The target is a bacterial head decoration protein.

Target sequence: MAFLDDAVLDSGLSALTGISSPVLHICSAEPTSRSEALSLSLGNKTGITIGSPGDRTGGGRKVTISAITDGEVTATDEATSWAIIDDSKLWAANDLSAPQNVTDGNTFTLPAFDIGIPDPA

Starting nanobody, numbered sequentially along the chain: QLQLQESGPGLVKPSETLSLTCTVSGGSSSIRYASWGWIRQPPGKGLEWIGHIIDEGDTDYNPSLENRVTISVDTSKNQFSLKLSSVTAADTAVYYCARVRASSSREYYFDVRGQGTLVTVSS

The predicted pose of the binder on its target:
Amino acid sequence: MAFLDDAVLDSGLSALTGISSPVLHICSAEPTSRSEALSLSLGNKTGITIGSPGDRTGGGRKVTISAITDGEVTATDEATSWAIIDDSKLWAANDLSAPQNVTDGNTFTLPAFDIGIPDPA
Amino acid sequence: QLQLQESGPGLVKPSETLSLTCTVSGGSSSIRYASWGWIRQPPGKGLEWIGHIIDEGDTDYNPSLENRVTISVDTSKNQFSLKLSSVTAADTAVYYCARVRASSSREYYFDVRGQGTLVTVSS
Repeated sequence: MAFLDDAVLDSGLSALTGISSPVLHICSAEPTSRSEALSLSLGNKTGITIGSPGDRTGGGRKVTISAITDGEVTATDEATSWAIIDDSKLWAANDLSAPQNVTDGNTFTLPAFDIGIPDPA
Repeated sequence: QLQLQESGPGLVKPSETLSLTCTVSGGSSSIRYASWGWIRQPPGKGLEWIGHIIDEGDTDYNPSLENRVTISVDTSKNQFSLKLSSVTAADTAVYYCARVRASSSREYYFDVRGQGTLVTVSS
């Protein structure tokens, strides 16, 4: 059974907590670059809160993205994915737990969710 | 409600530079969180993609025009621009600015356009 101290995993997660101006986008497909996150974007929330590293259920470490209650929808389509960017790169992206249809001019909400690094296998 | 408005000279002399500005208003999104582009329609022809900009240094231009085209963004004025150098009569067209998005299959399209502005290249 492999072992990594929490400090190793937390150093990786600290790259996320150190983003100076993080923006979350909801997207019609999972982007693989910052450029795609912008072109696939259906809405965004600036100034998201990324919590400090903590214990992940099932092993490893994680950070928690605070719930979003006032995200701005900027295009009408089905949101399937989220992405976290800043001015220079795509930091993280994944599928939403469930797709949501969004309508331009409305808001979107997301419950709090985790980004984790599991313990080594 | 996002609105786009083209502005610039309607008449340009051959060999000079065509310069247009698009002013983005309405909606609450910053211009920096979207992709912006230019298209044109020459008289009696279909729409032609000129290019788009995603952010400062990430541009994609129509290969037939790329040596003459510059698209830039001014976030402080909520504007983006087109410069097309060395124009000829073939560059006479209605020019539109637009927001560029990708479909879920990653094909680019314009989902919001300005009203268009006619630019005539003539002596």

Every structure and every effect on binding described here is a computed prediction, not a measurement.

## Step 1: R32Y, S35Y, R99Y

In the starting binder, CDR1's Arg32 forms a salt bridge with target Asp87, and Ser35 grazes target Leu38 and Ser39. CDR3's Arg99 hydrogen-bonds to the backbone of target Thr74. With tyrosine at all three, predicted affinity falls, so the starting design remains the baseline.

Tyr35 rests against target Ser35 and Ser39, but both arginine interactions disappear. Their loss may outweigh the added packing, though no single swap can be blamed.

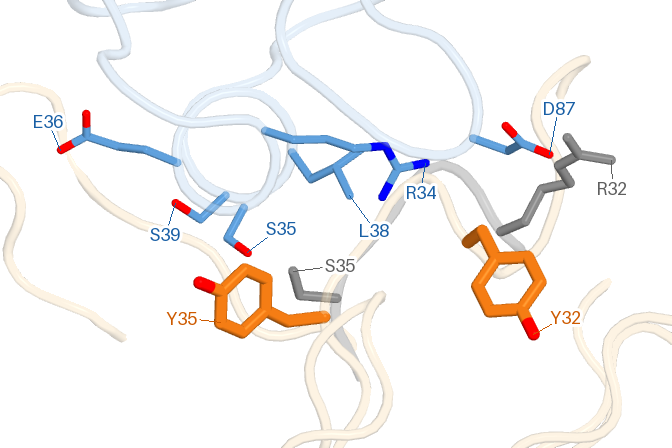
R32Y and S35Y near target Ser35, Leu38, Ser39 and Asp87, with old side chains gray, new ones orange and target residues blue. Each close-up shows one of several predicted models, with close polar atoms joined by dashes; the discussion ignores those that don't recur across predictions.

## Step 2: S35Y, D58T, R106G

Binder Ser35 skims the target's Arg34–Leu40 helix, CDR2's Asp58 hydrogen-bonds to target Ser35, and CDR3's Arg106 engages target Glu36 and the Glu30 backbone. Predicted affinity falls, and the swaps are dropped.

Tyr35 packs against the helix and hydrogen-bonds to its backbone, while Thr58 and Gly106 make no lasting contact. The cost could lie in the lost salt bridge or the bulk at position 35.

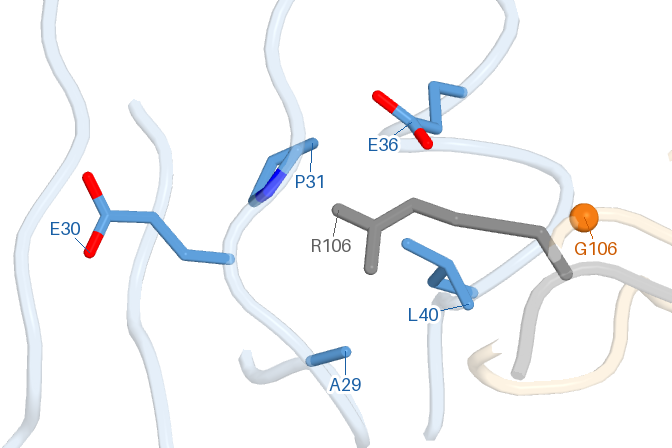
R106G beside target Glu30 and Glu36.

## Step 3: D55K, R99K, S104Y

Binder Asp55 in CDR2 pairs with target Arg34, Arg99 bonds to target Thr74, and CDR3's Ser104 lies against target Ser28. These swaps bring a steep fall in predicted affinity, and the baseline stands.

The binder can no longer be placed reliably, so new contacts cannot be read. Putting a positive charge opposite Arg34 is a plausible but unisolated cause.

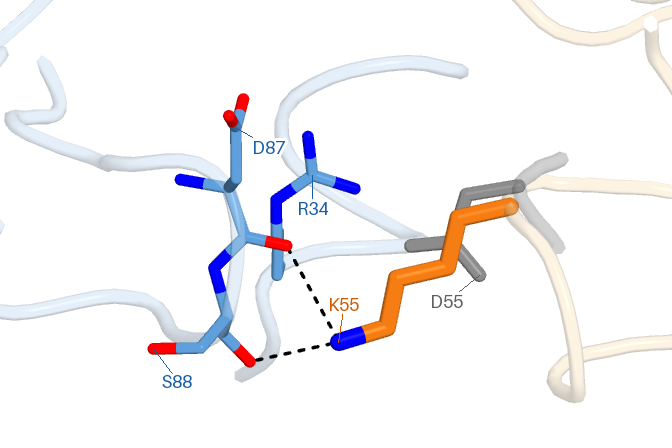
D55K with target Arg34, Asp87 and Ser88.

## Step 4: S104R

Binder Ser104 touches Ser28 in a target loop. With arginine there, predicted affinity rises, making this the new baseline.

Arg104 keeps that packing and adds a hydrogen bond to the same residue's backbone. Its positive charge probably also suits the nearby target Asp77 and Glu78.

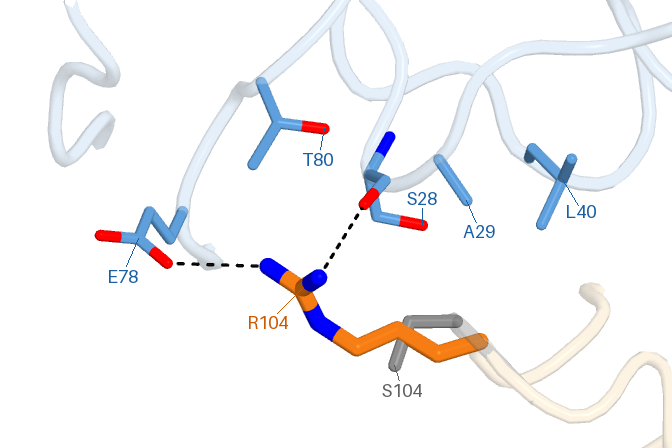
S104R near target Ser28, Ala29 and Glu78.

## Step 5: F110Y

Phe110, in the binder's CDR3, has no stable contact with the target. Adding a hydroxyl leaves predicted affinity about level, and the swap is not kept.

Tyr110 finds no partner either, which likely explains the indifference. Binder Arg104 picks up target Asp77 and Glu78 without evident benefit.

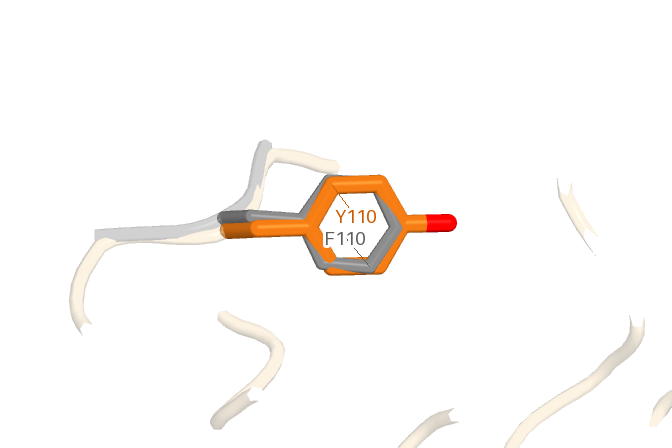
F110Y, with no target residue near enough to draw.

## Step 6: R32S, Y33L, S35A

In CDR1, Arg32 pairs with target Asp87 but also sits near the positive target Arg34. Tyr33 covers target Val23, His25 and Leu38, while binder Ser35 has no regular partner. Predicted affinity rises, and all three swaps join the baseline.

Ser32 only brushes the target, Leu33 contacts target Val23 and Thr46, and Ala35 stays clear. Elsewhere, binder Arg104 gains bonds to target Asp77 and Glu78. Relief of charge repulsion and a slimmer residue at 33 may both contribute.

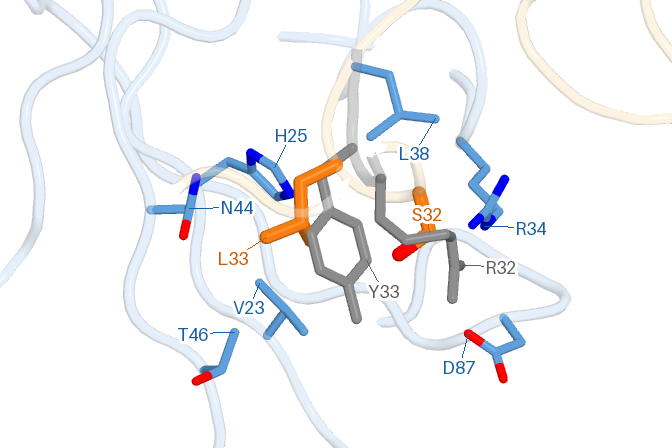
Y33L and R32S among target Val23, Arg34, Thr46 and Asp87.

## Step 7: I54Y

CDR2's Ile54 leans on Ser35 and Leu38 of the target helix. Predicted affinity falls with tyrosine, so the baseline keeps isoleucine.

Tyr54 touches the same residues, but backbone hydrogen bonds vanish between binder Ser28 and target Glu72, and between binder Arg104 and target Ser28. In this background, the larger ring may shift the binder's seating.

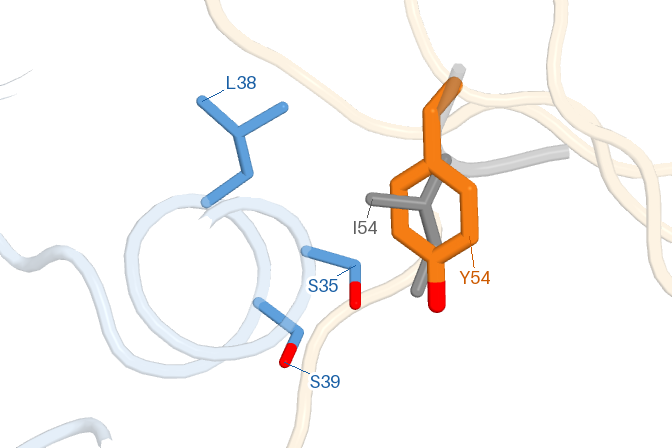
I54Y against target Ser35, Leu38 and Ser39.

## Step 8: L33Y, I54P, R101Y

Binder Leu33 meets target Val23 and Thr46, and Ile54 meets the helix. CDR3's Arg101 lies on target Ala75 and bonds to the Ser41 backbone. The combination is set aside because predicted affinity falls.

Tyr33 keeps Val23 and bonds to target Asp87, Pro54 still touches the helix, and Tyr101 retains only Ala75. Binder Asp55 and Asp58 lose their bonds to the helix, suggesting that proline distorts CDR2, though the other swaps may share the cost.

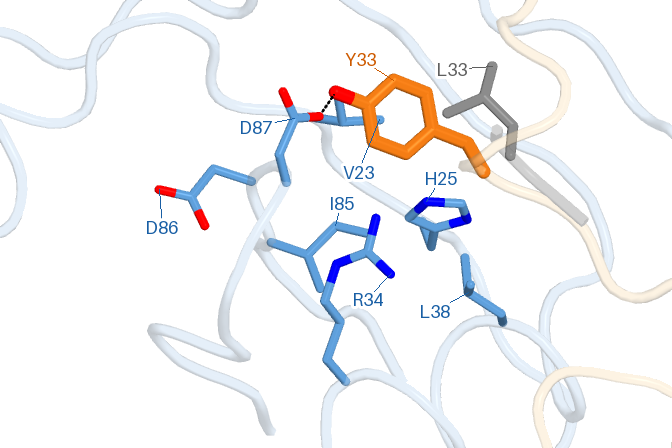
L33Y near target Val23, His25 and Asp87.

## Step 9: D60E

Asp60 in the binder's CDR2 makes no persistent target contact. Predicted affinity is essentially unchanged by glutamate, and the baseline stays.

Glu60 is equally unengaged, so the extra length probably has nothing to reach.

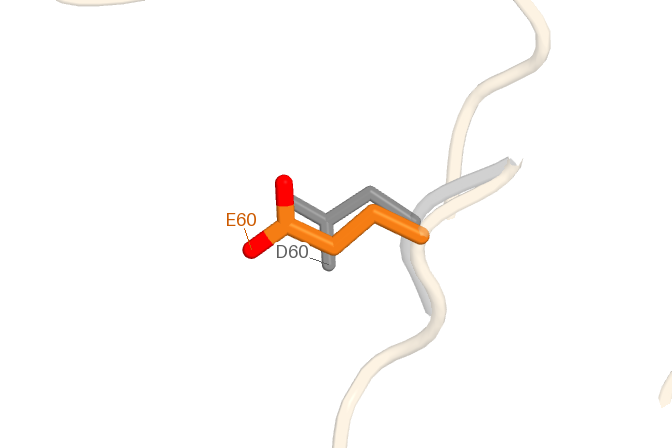
D60E, with no target residue within drawing range.

## Step 10: S28T, R101Y, R106G

CDR1's Ser28 hydrogen-bonds to target Glu72. Binder Arg101 contacts target Ser41 and Ala75, and Arg106 holds target Glu30 and Glu36. Predicted affinity holds steady, and none of the swaps is carried forward.

Thr28 preserves the Glu72 bonds, while Gly106 loses contact. Tyr101 spreads over target Leu42, Ala75 and Asp77, hydrogen-bonding to Asp77 and the Thr76 backbone. Those gains may offset the missing Arg106.

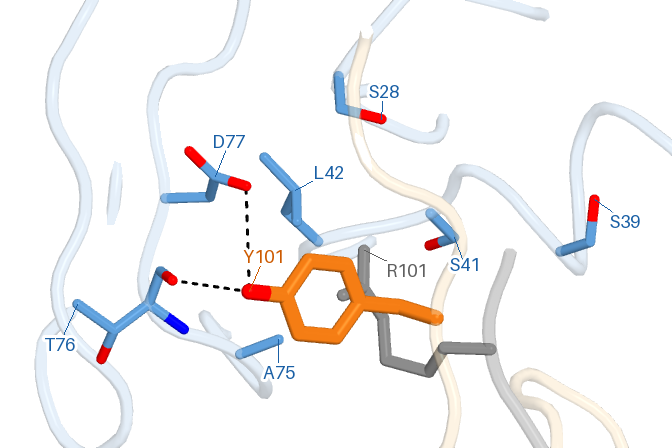
R101Y among target Leu42, Ala75, Thr76 and Asp77.

## Step 11: L33Y, A35S, R104K

Binder Leu33 sits on target Val23 and Thr46, and Ala35 is free. Arg104 forms a salt bridge with target Asp77 and bonds to the backbones of target Ser28 and Glu78. After the swaps, predicted affinity falls, leaving the baseline in place.

Tyr33 adds target His25 and Leu38, Ser35 grazes target Ser39, and Lys104 pairs with Glu78 without either backbone bond. Binder Ser28 also loses its backbone bond to target Glu72, so the bulkier residue 33 may be displacing CDR1.

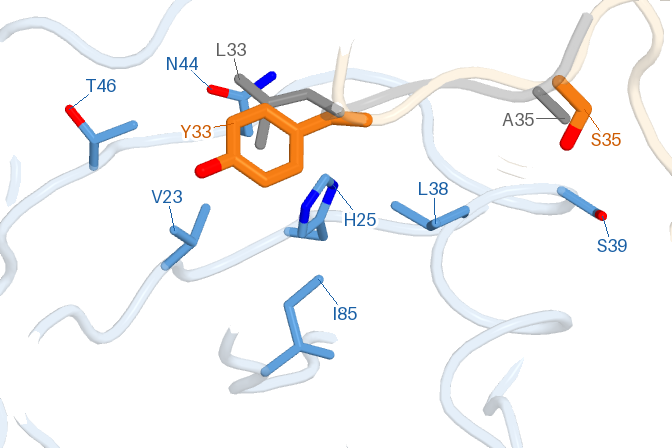
L33Y and A35S near target Val23, His25, Leu38 and Ser39.

## Step 12: A102N, R104S, R106S

In CDR3, Ala102 bonds backbone to backbone with target Ser39, while Arg104 and Arg106 pair with target Asp77 and Glu36. Predicted affinity falls sharply, and the swaps are discarded.

Asn102 maintains the backbone bond, but neither serine holds on to the target. Removing both positive charges from this acidic surface is the likeliest explanation.

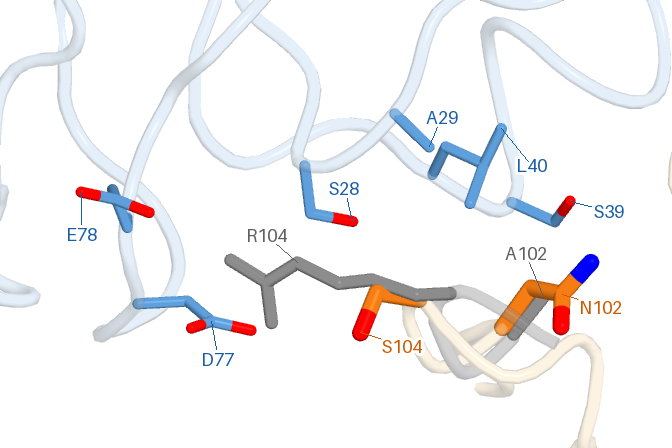
A102N and R104S with target Ser28, Ser39, Asp77 and Glu78.

## Step 13: D58T

Binder Asp58 hydrogen-bonds to target Ser35. Threonine makes little difference to predicted affinity, so aspartate stays.

Thr58 keeps the bond and adds some packing, suggesting that the negative charge is dispensable. This points suspicion for step 2 toward S35Y and R106G.

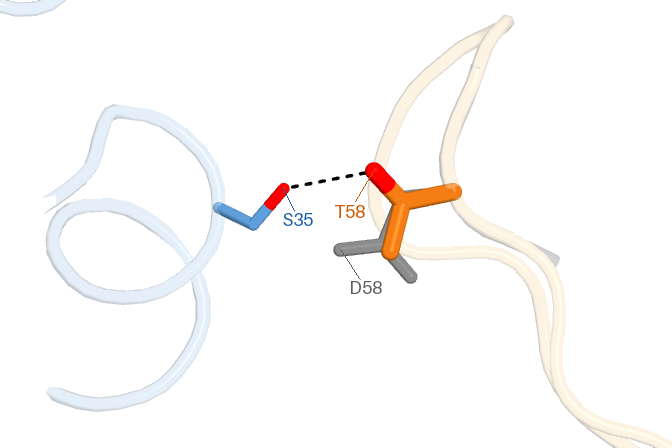
D58T beside target Ser35.

## Step 14: R104K

Binder Arg104 engages target Ser28, Asp77 and Glu78. With lysine as the only swap, predicted affinity stays about the same, and the baseline retains arginine.

Lys104 merely skims target Ser28, Ala29 and Glu78. Positive charge may therefore matter more than arginine's particular bonds, and the fall in step 11 more likely involves the CDR1 swaps.

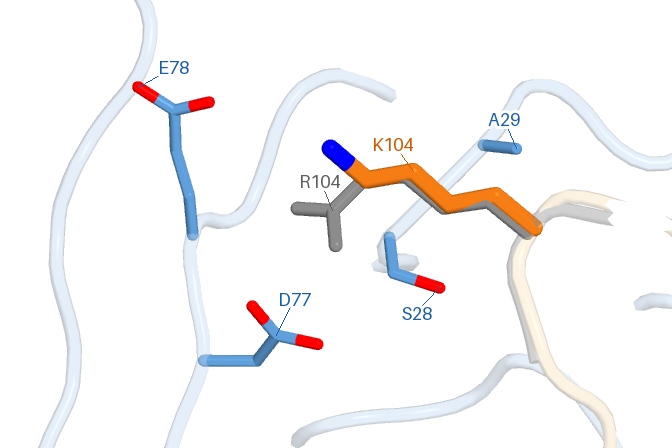
R104K near target Ser28, Asp77 and Glu78.

## Step 15: L33Q, I54Y, G57R

Binder Leu33 touches target Val23 and Thr46, Ile54 touches target Ser35 and Leu38, and CDR2's Gly57 has no stable partner. Predicted affinity rises, and this design becomes the baseline.

Gln33 fits against target Val23, His25 and Asn44 and hydrogen-bonds to His25. Tyr54 keeps the helix contacts, Arg57 just reaches target Asp87 and Ser88, and binder Asp58 loses its hydrogen bond. Since I54Y alone lowers predicted affinity, the gain presumably depends on glutamine's polar fit, a positive charge near Asp87, or their interplay with tyrosine.

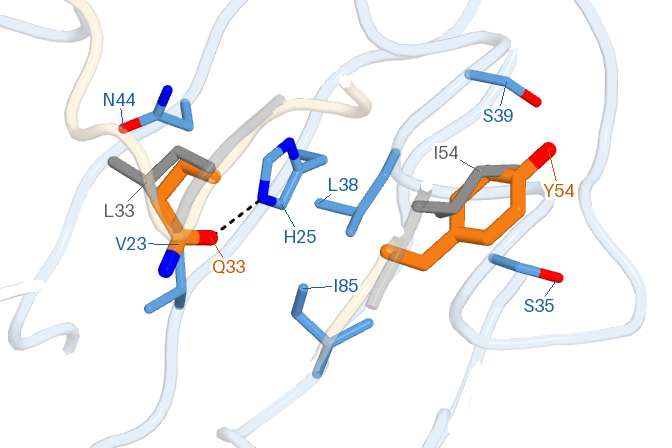
L33Q and I54Y among target Val23, His25, Ser35, Leu38 and Asn44.

## The resulting design

The best design comes from step 15 and carries R32S, Y33Q, S35A, I54Y, G57R and S104R. Its predicted affinity is far above the starting design's, and its interface is modelled with confidence.

Final sequence: QLQLQESGPGLVKPSETLSLTCTVSGGSSSISQAAWGWIRQPPGKGLEWIGHIYDERDTDYNPSLENRVTISVDTSKNQFSLKLSSVTAADTAVYYCARVRASRSREYYFDVRGQGTLVTVSS

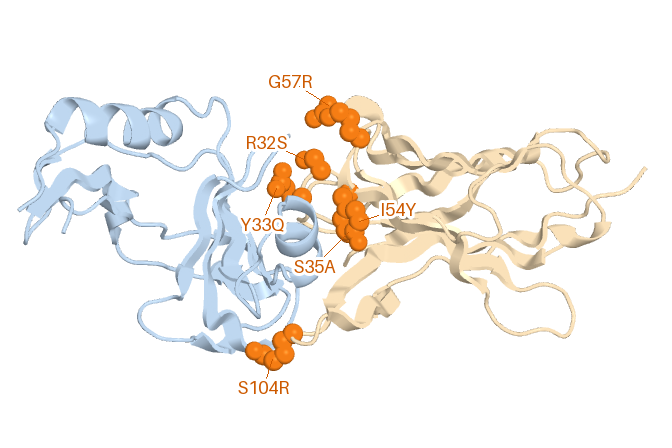
The whole final complex, with the target pale blue, the binder pale orange and side chains that differ from the start as orange spheres.

## What this target wants

The predictions favor a positive CDR3 facing target Glu36, Asp77 and Glu78. Binder position 104 gives the clearest evidence, with arginine better than serine and lysine about as good. Arg106 supplies another salt bridge, though its loss is tolerated alongside S28T and R101Y. Binder Arg99, Arg101 and Ala102 hold the target's backbone.

In CDR1, the favored designs keep small hydroxyl residues at 28 and 29 against target Glu72. They combine small residues at 32 and 35 with leucine or glutamine at 33 over target Val23, a preference seen only in grouped swaps. In CDR2, they keep Asp55 opposite target Arg34 and cover the helix with isoleucine at 54, or tyrosine when accompanied by Gln33 and Arg57.

The predictions disfavor combinations that reverse the charge at binder position 55, strip the charges from both 104 and 106, or introduce proline at 54 or tyrosine at 33 or 35. Conservative swaps at 58, 60 and 110 offer no clear predicted gain.